# Side-chain replacements in a minibinder against a staphylococcal YolD-like protein

The target was a YolD-like family protein from Staphylococcus, possibly a single domain of it.

Target sequence: MVLLNGVPFATIPEQYERLEQYIKDQTKIEKPILSQDQIEDINFRLSEKNSKSQKVEVQYFHDGHILSIYGSITKIDNWENTLYIKSHQNIISINLSNIYQID

The starting design was a three-helix minibinder of 92 residues.

Starting sequence: MTLIEEMQELHDDMAEFAAANPIEPEMREDIEHYLGKMQKNIDQLTEYERTGGPERKVKIAAIAFLSNAGNALGLLQEFVAEEAAKAEEENQ

Computed backbone of the complex, before any changes:
């Protein structure tokens, strides 16, 4: 374990894990149903961010929860119905039908 | 400690660690983005607790905090791993 500049890092993953266990077990929700206006807003913002190569905040439904990722769009695959986002060194994929909101 | 207090402690510890370390500007921008979102989630939860906010909105805000915190944690762990690799290279 590396302690940099005298500020402890070692407890941070444990703090997160404790919160995760407590919260996720008790907070599952059903997948939100989006209005047509919400769907159109998502499509507009996704196209706009992609065309301008702007970083995007994507909120999406996964296994009972709304999660968030901030990153750059690397690909939108309409055939696979999938959005690919790069966050630093990782690329994640999100099914377009699971997108809740684009910011 | 309450749930909100634990969330605030996690946010503050991450912010302190990030401020004390030589994180690259691009990575720092992303970490600070998530820290800002975590603080917004905490503020929302605090307001809901005070006003009796709907259970569904409380759950959504709590999960948003976890998602933002998990992303920030991933970036901080990446920084730590990079620094550990640099230290090992210097010892060769």
């Amino acid at each position: 374990m590396v302690l940099l500049n005298g500020v402890p890092f070692a407890t941070i993953p444990e703090q997160y894990e404790r919160l995760e266990q407590y919260i996720k077990d008790q907070t599952k929700i059903e997948k939100p149903i989006l209005s047509q206006d919400q769907i159109e807003d998502i499509n507009f913002r996704l196209s706009e961010k992609n065309s301008k190569s702007q970083k995007v905040e994507v909120q999406y439904f996964h296994d009972g929860h709304i999660l968030s990722i901030y990153g750059s769009i690397t690909k939108i695959d309409n055939w696979e119905n999938t959005l690919y986002i790069k966050s630093h060194q990782n690329i994640i994929s999100i099914n377009l039908s699971n997108i809740y909101q684009i910011d | 400690m309450t749930l909100i207090e634990e969330m605030q402690e996690l946010h503050d510890d991450m912010a302190e660690f990030a401020a004390a370390n030589p994180i690259e500007p691009e990575m720092r921008e992303d970490i600070e983005h998530y820290l800002g979102k975590m603080q917004k989630n905490i503020d929302q939860l605090t307001e809901y607790e005070r006003t009796g906010g709907p259970e569904r909105k409380v759950k959504i805000a709590a999960i948003a905090f976890l998602s933002n915190a998990g992303n920030a944690l991933g970036l901080l762990q990446e920084f730590v791993a990079e620094e550990a690799a640099k230290a090992e290279e210097e010892n060769q």

The site spanned a helical region of the target, including F9, I12, Y16, L19 and I23, and a region of strands and loops, including K55, E57, S68, Y70 and H88. All structures and binding effects were computed, not measured. Each step made two replacements in the working design, the best binder so far, and was judged against it.

## Step 1: Y34F and L66F

Binder Y34, in helix 2, lay against target Y70 and hydrogen-bonded to its backbone. Binder L66, in helix 3, sat among target Y16, L19, E20, I23 and K24.

Y34F with L66F was predicted to weaken binding, and the starting design was kept. The complex could not be placed reliably, so the new contacts were unknown. Losing the tyrosine hydroxyl or crowding the target helix with a ring could each have been responsible.

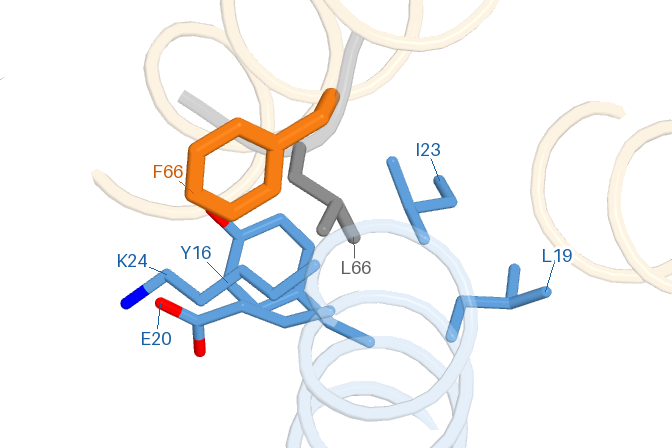
Binder L66F near target Y16, L19, E20, I23 and K24, with the old side chain gray, the new one orange and target residues blue. Only one of the repeated predictions is pictured each time, with dashes for its possible hydrogen bonds; the text follows the consensus of the predictions, so the two can differ.

## Step 2: L10W and Y34V

Binder L10, in helix 1, nestled among target I12, Q15, Y16 and L19, while binder Y34 rested on target Y70.

With L10W and Y34V, the complex was expected to form far less readily, and both were dropped. Again no dependable structure emerged. Tryptophan may have been too large for the leucine's space, and valine had neither the reach nor the hydroxyl of tyrosine.

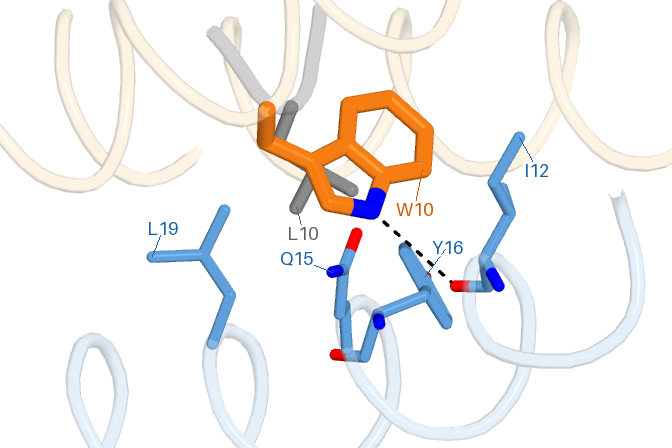
Binder L10W near target I12, Q15, Y16 and L19.

## Step 3: L10M and Y34D

The same binder residues were replaced: L10 on the target's helical region and Y34 beside target Y70.

Our model estimated that L10M with Y34D diminished binding, so neither was kept. M10 retained target Q15, Y16 and L19 but lost I12, and D34 made no lasting contact. All three losing pairs had removed Y34, suggesting that it mattered, although it was never changed alone.

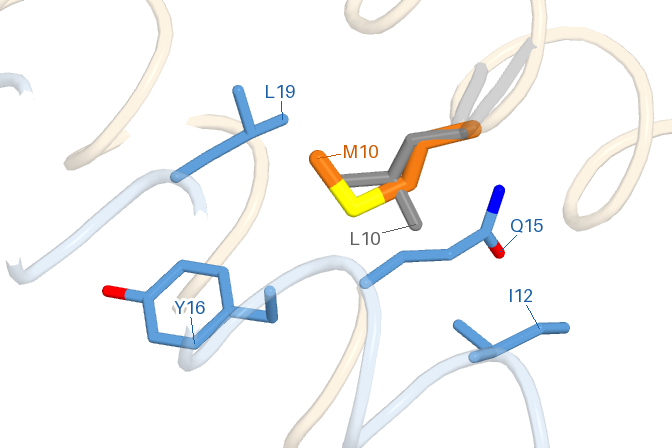
Binder L10M near target I12, Q15, Y16 and L19.

## Step 4: K37R and E78D

Binder K37, in helix 2, only grazed target E57. Binder E78, in helix 3, touched target H88 and hydrogen-bonded to Q89.

K37R with E78D strengthened predicted binding, and both entered the working design. R37 lay against target E57 and formed a salt bridge with it, whereas the shorter D78 scarcely reached H88. Arginine's long, broad cationic side chain was the likelier source of the gain.

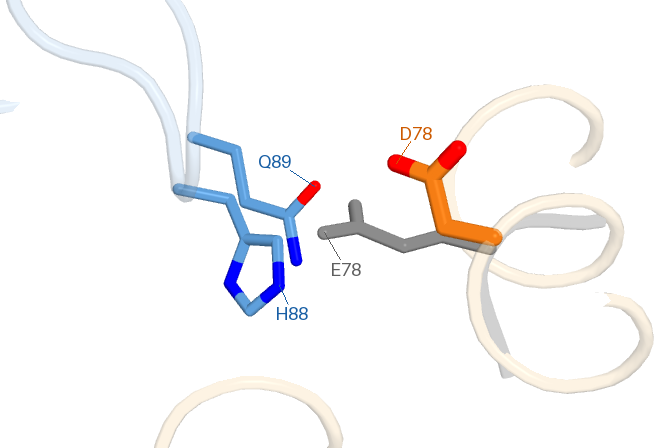
Binder E78D near target H88 and Q89.

## Step 5: N21Q and F79Y

Binder N21, in the loop after helix 1, brushed target L4 and N5. Binder F79, in helix 3, had no persistent contact by this point.

After N21Q and F79Y, the modelled complex formed about as readily, and the working design stood. Neither new side chain engaged the target steadily, consistent with peripheral positions.

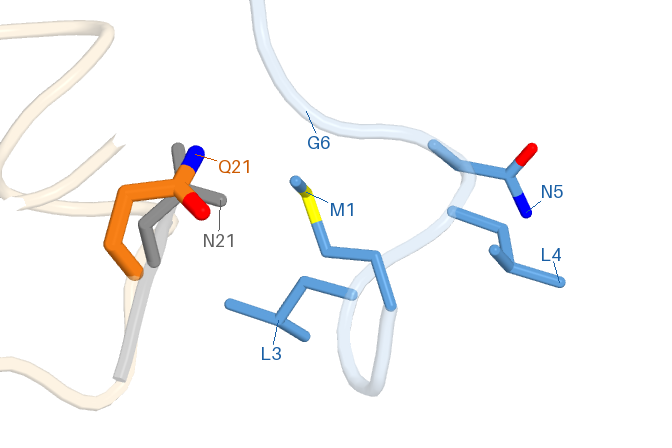
Binder N21Q near target M1, L3, L4, N5 and G6.

## Step 6: S67A and G70D

In helix 3, binder S67 touched target L67 and hydrogen-bonded to the backbone of target S68. Binder G70 lightly touched target Y16.

We estimated that S67A with G70D diminished binding, and discarded them. A67 lost the serine's contacts, D70 pressed on target Y16, and helix 2 lost links to target K55, E57 and H88. The missing hydroxyl or the carboxylate beside an aromatic ring may have shifted the binder.

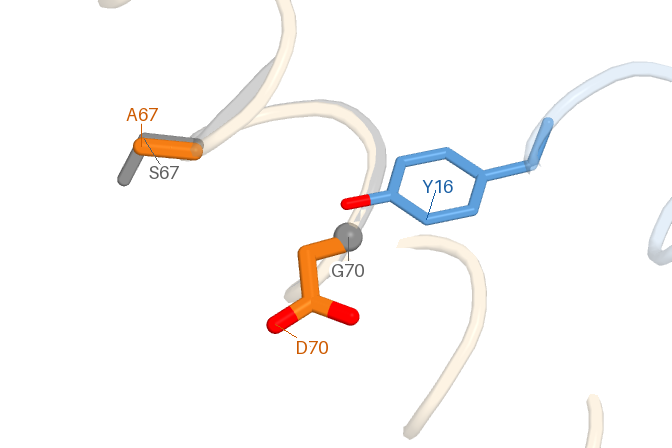
Binder S67A and G70D near target Y16, with the old binder laid onto the new pose.

## Step 7: H33Y and L76M

Binder H33, in helix 2, hydrogen-bonded to target E57 and touched Y70. Binder L76, in helix 3, rested on target F9.

H33Y with L76M was predicted to strengthen binding, and both were carried forward. Y33 kept the hydrogen bond and packed against both E57 and Y70, while M76 stayed on F9. Binder E29 gained a salt bridge to target K55 and a hydrogen bond to Y70. The larger ring plausibly seated helix 2 better, though methionine may have contributed.

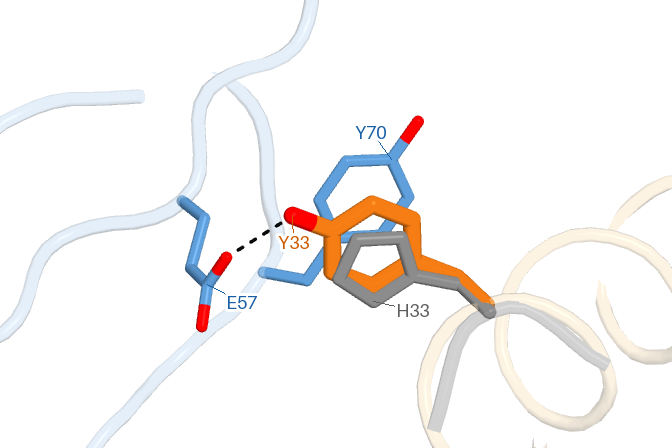
Binder H33Y near target E57 and Y70.

## Step 8: M7L and E26D

Binder M7, in helix 1, touched target L19. Binder E26, in helix 2, had no regular partner on the target.

With M7L and E26D, the complex was expected to form more readily, and both joined the working design. L7 still touched L19 and D26 remained free, so the contacts did not explain the gain.

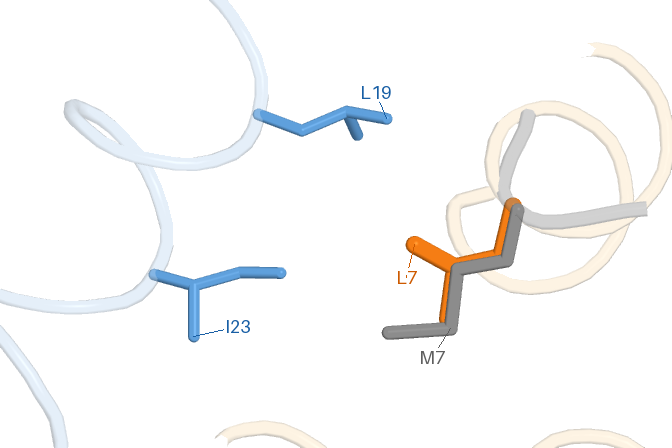
Binder M7L near target L19 and I23.

## Step 9: E29D and E83R

Binder E29, in helix 2, hydrogen-bonded to target Y70. Binder E83, in helix 3, skimmed target V2 and L4.

Our model estimated that E29D with E83R left binding about the same, and they were not adopted. Neither new residue held a contact, suggesting that the bond from E29 to Y70 was dispensable here.

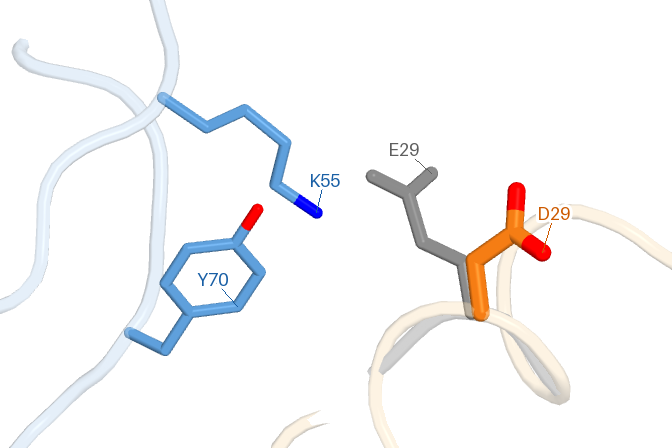
Binder E29D near target K55 and Y70.

## Step 10: D30N and R37K

In helix 2, binder D30 formed a salt bridge with target K55 and touched Y70. Binder R37 packed against and paired with target E57.

D30N with R37K weakened predicted binding and was set aside. Neutral N30 kept Y70 but lost the salt bridge, although binder D26 picked up K55. K37 still paired with E57 but no longer packed against it. Either loss could have accounted for the decline.

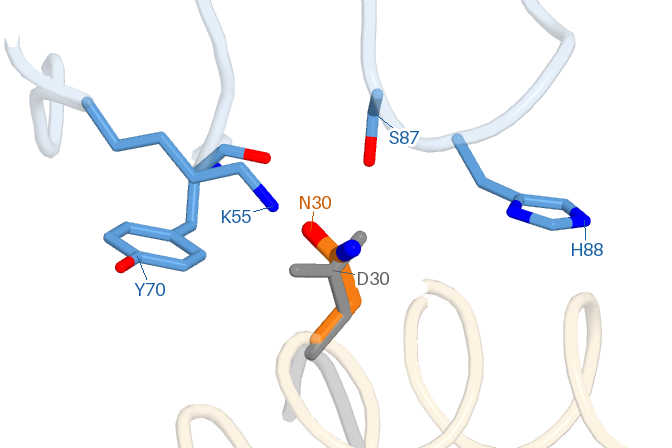
Binder D30N near target K55, Y70, S87 and H88.

## Step 11: I63G and D78E

In helix 3, binder I63 contacted target K24, T27 and H65, and binder D78 scarcely reached target H88.

After I63G and D78E, the modelled complex formed more readily. Both were kept, returning position 78 to its original glutamate. The longer E78 hydrogen-bonded to H88, while G63 only brushed target T27 and I66. The new bond may have helped, or removing isoleucine may have eased a tight fit; the pair did not distinguish these.

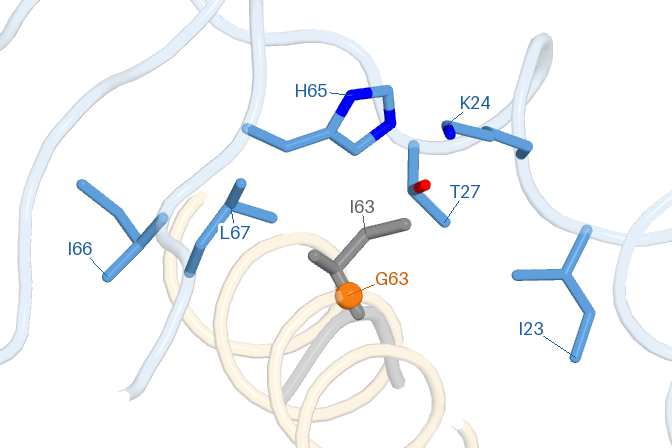
Binder I63G near target I23, K24, T27, H65, I66 and L67.

## Step 12: E78T and V80Q

Binder E78 hydrogen-bonded to target H88, and binder V80, also in helix 3, touched target F9.

We estimated that E78T with V80Q made little difference to binding, and the working design stayed. Q80 still touched F9, but T78 hardly met H88. The bond to H88 therefore seemed a modest contributor, unless glutamine offset its loss.

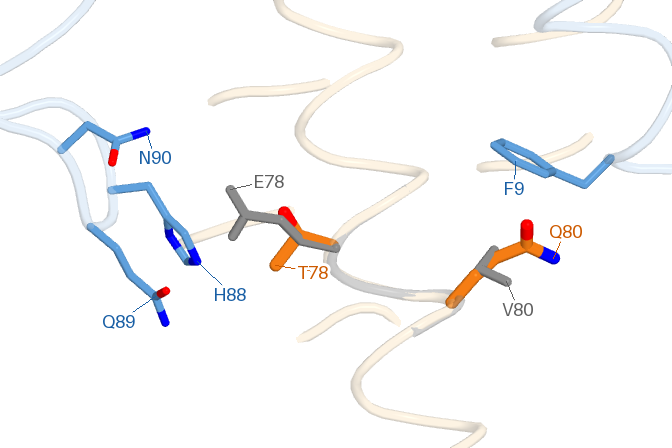
Binder V80Q and E78T near target F9, H88, Q89 and N90.

## Step 13: E29K and R37E

Binder E29 was paired with target K55 and hydrogen-bonded to Y70. Binder R37 by now formed salt bridges with both target E57 and D103.

E29K with R37E was predicted to weaken binding greatly and was rejected. K29 lost its contacts, and E37 put a negative charge beside target E57. Since position 29 had tolerated losing its contact in step 9, repulsion at 37 was the stronger suspect, though a lysine near K55 may also have hurt.

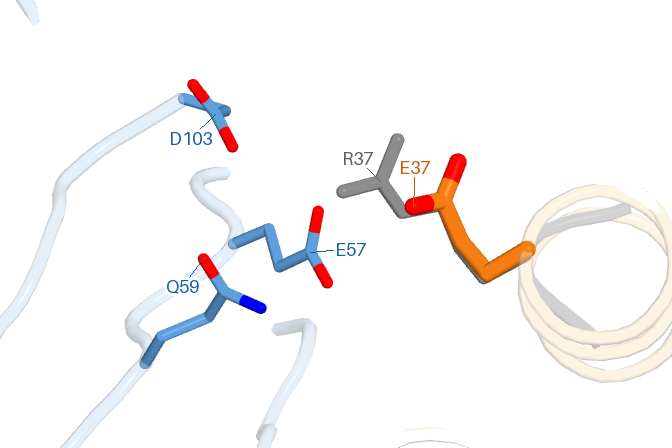
Binder R37E near target E57, Q59 and D103.

## Step 14: Y33F and L66A

Binder Y33 lay against target E57 and Y70 and hydrogen-bonded to E57. Binder L66 touched target L19, E20, I23 and K24, with a backbone hydrogen bond to Y16.

With Y33F and L66A, the complex was expected to form about as readily, so nothing was carried forward. F33 kept its packing without the hydrogen bond, and A66 retained only I23 and the backbone bond. The ring at 33 apparently mattered more than its hydroxyl, and leucine's bulk at 66 seemed unnecessary.

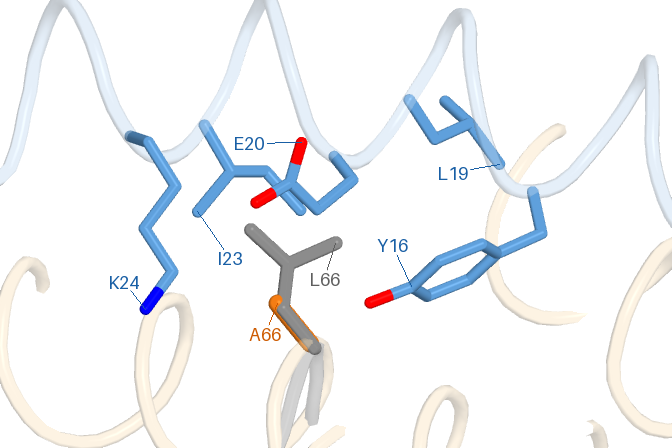
Binder L66A near target Y16, L19, E20, I23 and K24.

## Step 15: Y33R and E78Y

Binder Y33 spanned target E57 and Y70, and binder E78 was bonded to target H88.

Our model estimated that Y33R with E78Y sharply diminished binding, and both were dropped. R33 touched Y70 but, despite its charge, did not pair with E57. Y78 hydrogen-bonded to target Q89 instead of H88, and binder E29 lost target K55. Losing the ring at 33 was a plausible cause, though added bulk at 78 could not be excluded.

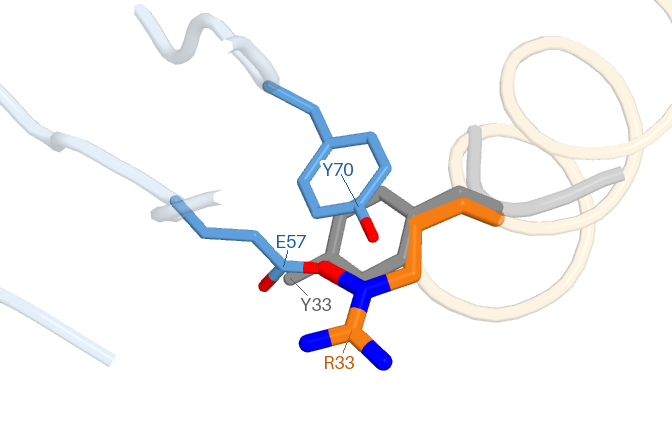
Binder Y33R near target E57 and Y70.

## Step 16: L10F and I60R

Binder L10 touched target Q15, Y16 and L19. Binder I60, in helix 3, lay against target I29 and I66.

L10F with I60R weakened predicted binding, leaving the working design unchanged. F10 added target I12, and R60 exchanged target I29 for a hydrogen bond to Q59, while binder D13 lost I12 and R37 no longer packed against E57. A bulkier ring or a charge on a hydrophobic patch may have disturbed the fit.

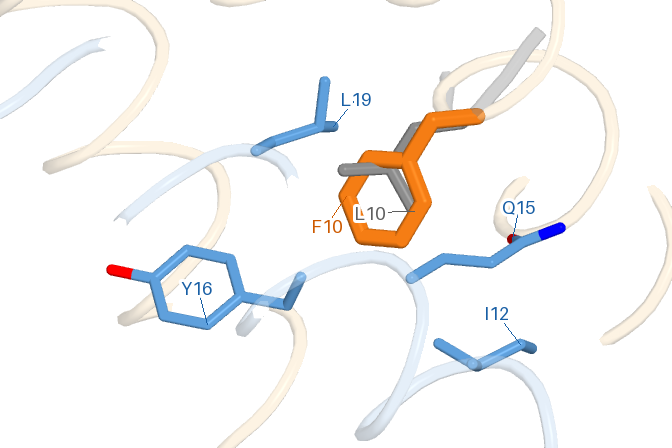
Binder L10F near target I12, Q15, Y16 and L19.

## Step 17: D13N and S67H

Binder D13, in helix 1, touched target I12 and hydrogen-bonded to Q15. Binder S67 touched target L67 and bonded to the backbone of S68.

After D13N and S67H, the modelled complex formed far less readily, and neither was retained. N13 preserved both contacts. H67 still touched L67 but lost the backbone bond, while binder Y34 lost its packing on target Y70 and R37 lost D103. As in step 6, removing the serine coincided with losses along helix 2, pointing toward position 67.

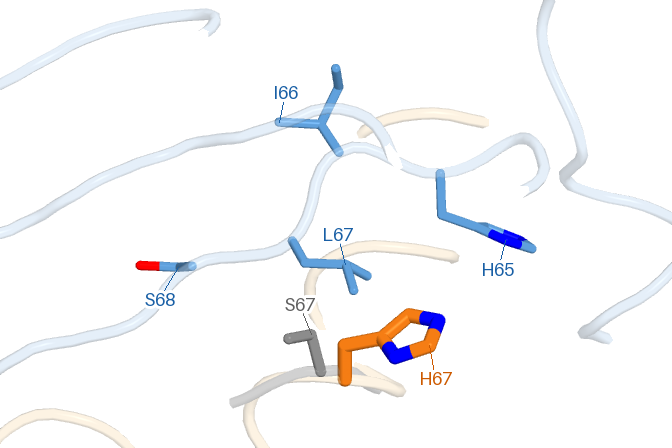
Binder S67H near target H65, I66, L67 and S68.

## Step 18: Y33M and N71Q

Binder Y33 engaged target E57 and Y70. Binder N71, in helix 3, hydrogen-bonded to the backbone of target S68.

We estimated that Y33M with N71Q greatly diminished binding, and discarded both. M33 kept only Y70, and Q71 merely grazed target S68, I69 and S87. Binder E29 lost target K55 and Y70, and R37 lost D103. Methionine probably could not stand in for a ring, and glutamine may have been too long for the backbone bond.

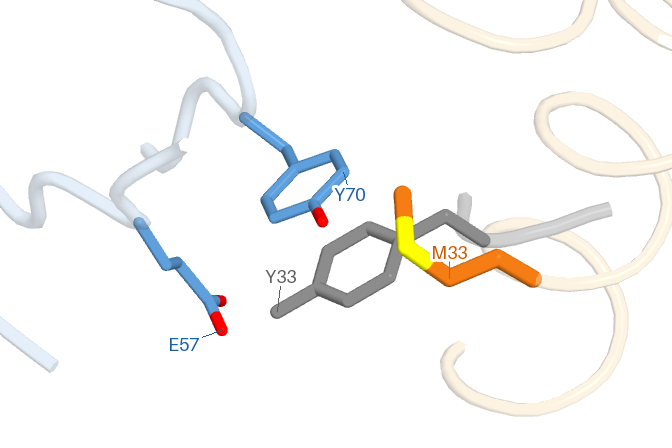
Binder Y33M near target E57 and Y70.

## The final design

The best design was the one reached in step 11, carrying M7L, E26D, H33Y, K37R, I63G and L76M. It was predicted to bind far better than the start, with a confidently modelled interface.

Final sequence: MTLIEELQELHDDMAEFAAANPIEPDMREDIEYYLGRMQKNIDQLTEYERTGGPERKVKIAAGAFLSNAGNALGLMQEFVAEEAAKAEEENQ

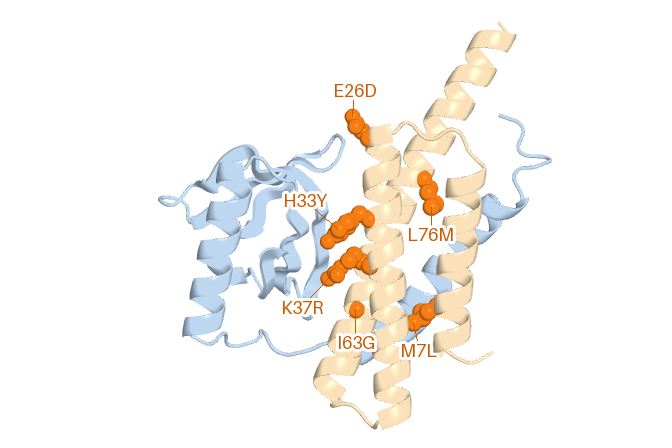
The final complex, with the target pale blue, the binder pale orange and the side chains that differ from the start as orange spheres.

## What the predictions favor

Because replacements came in pairs, preferences at single positions remain inferences. Against the target's strands and loops, the predictions favored an aromatic ring at binder position 33 across target E57 and Y70, tyrosine at 34, arginine at 37 facing target E57 and D103, and an acid at 30 facing target K55. They also favored the short polar binder residues S67 and N71, both bonded to the backbone of target S68.

The hydrophobic contacts suited aliphatic side chains: binder L7 and L10 around target L19, I60 on target I29 and I66, and M76 on target F9. Binder positions 63 and 66 tolerated small residues, and 21, 79 and 83 appeared permissive.

The changes to avoid, all found in pairs with weaker predicted binding, were reversing the charges at binder positions 29 and 37, removing the ring at 33, replacing Y34, S67 or N71, adding aromatic bulk at 10 or 66, and placing a charge at 60 or 70.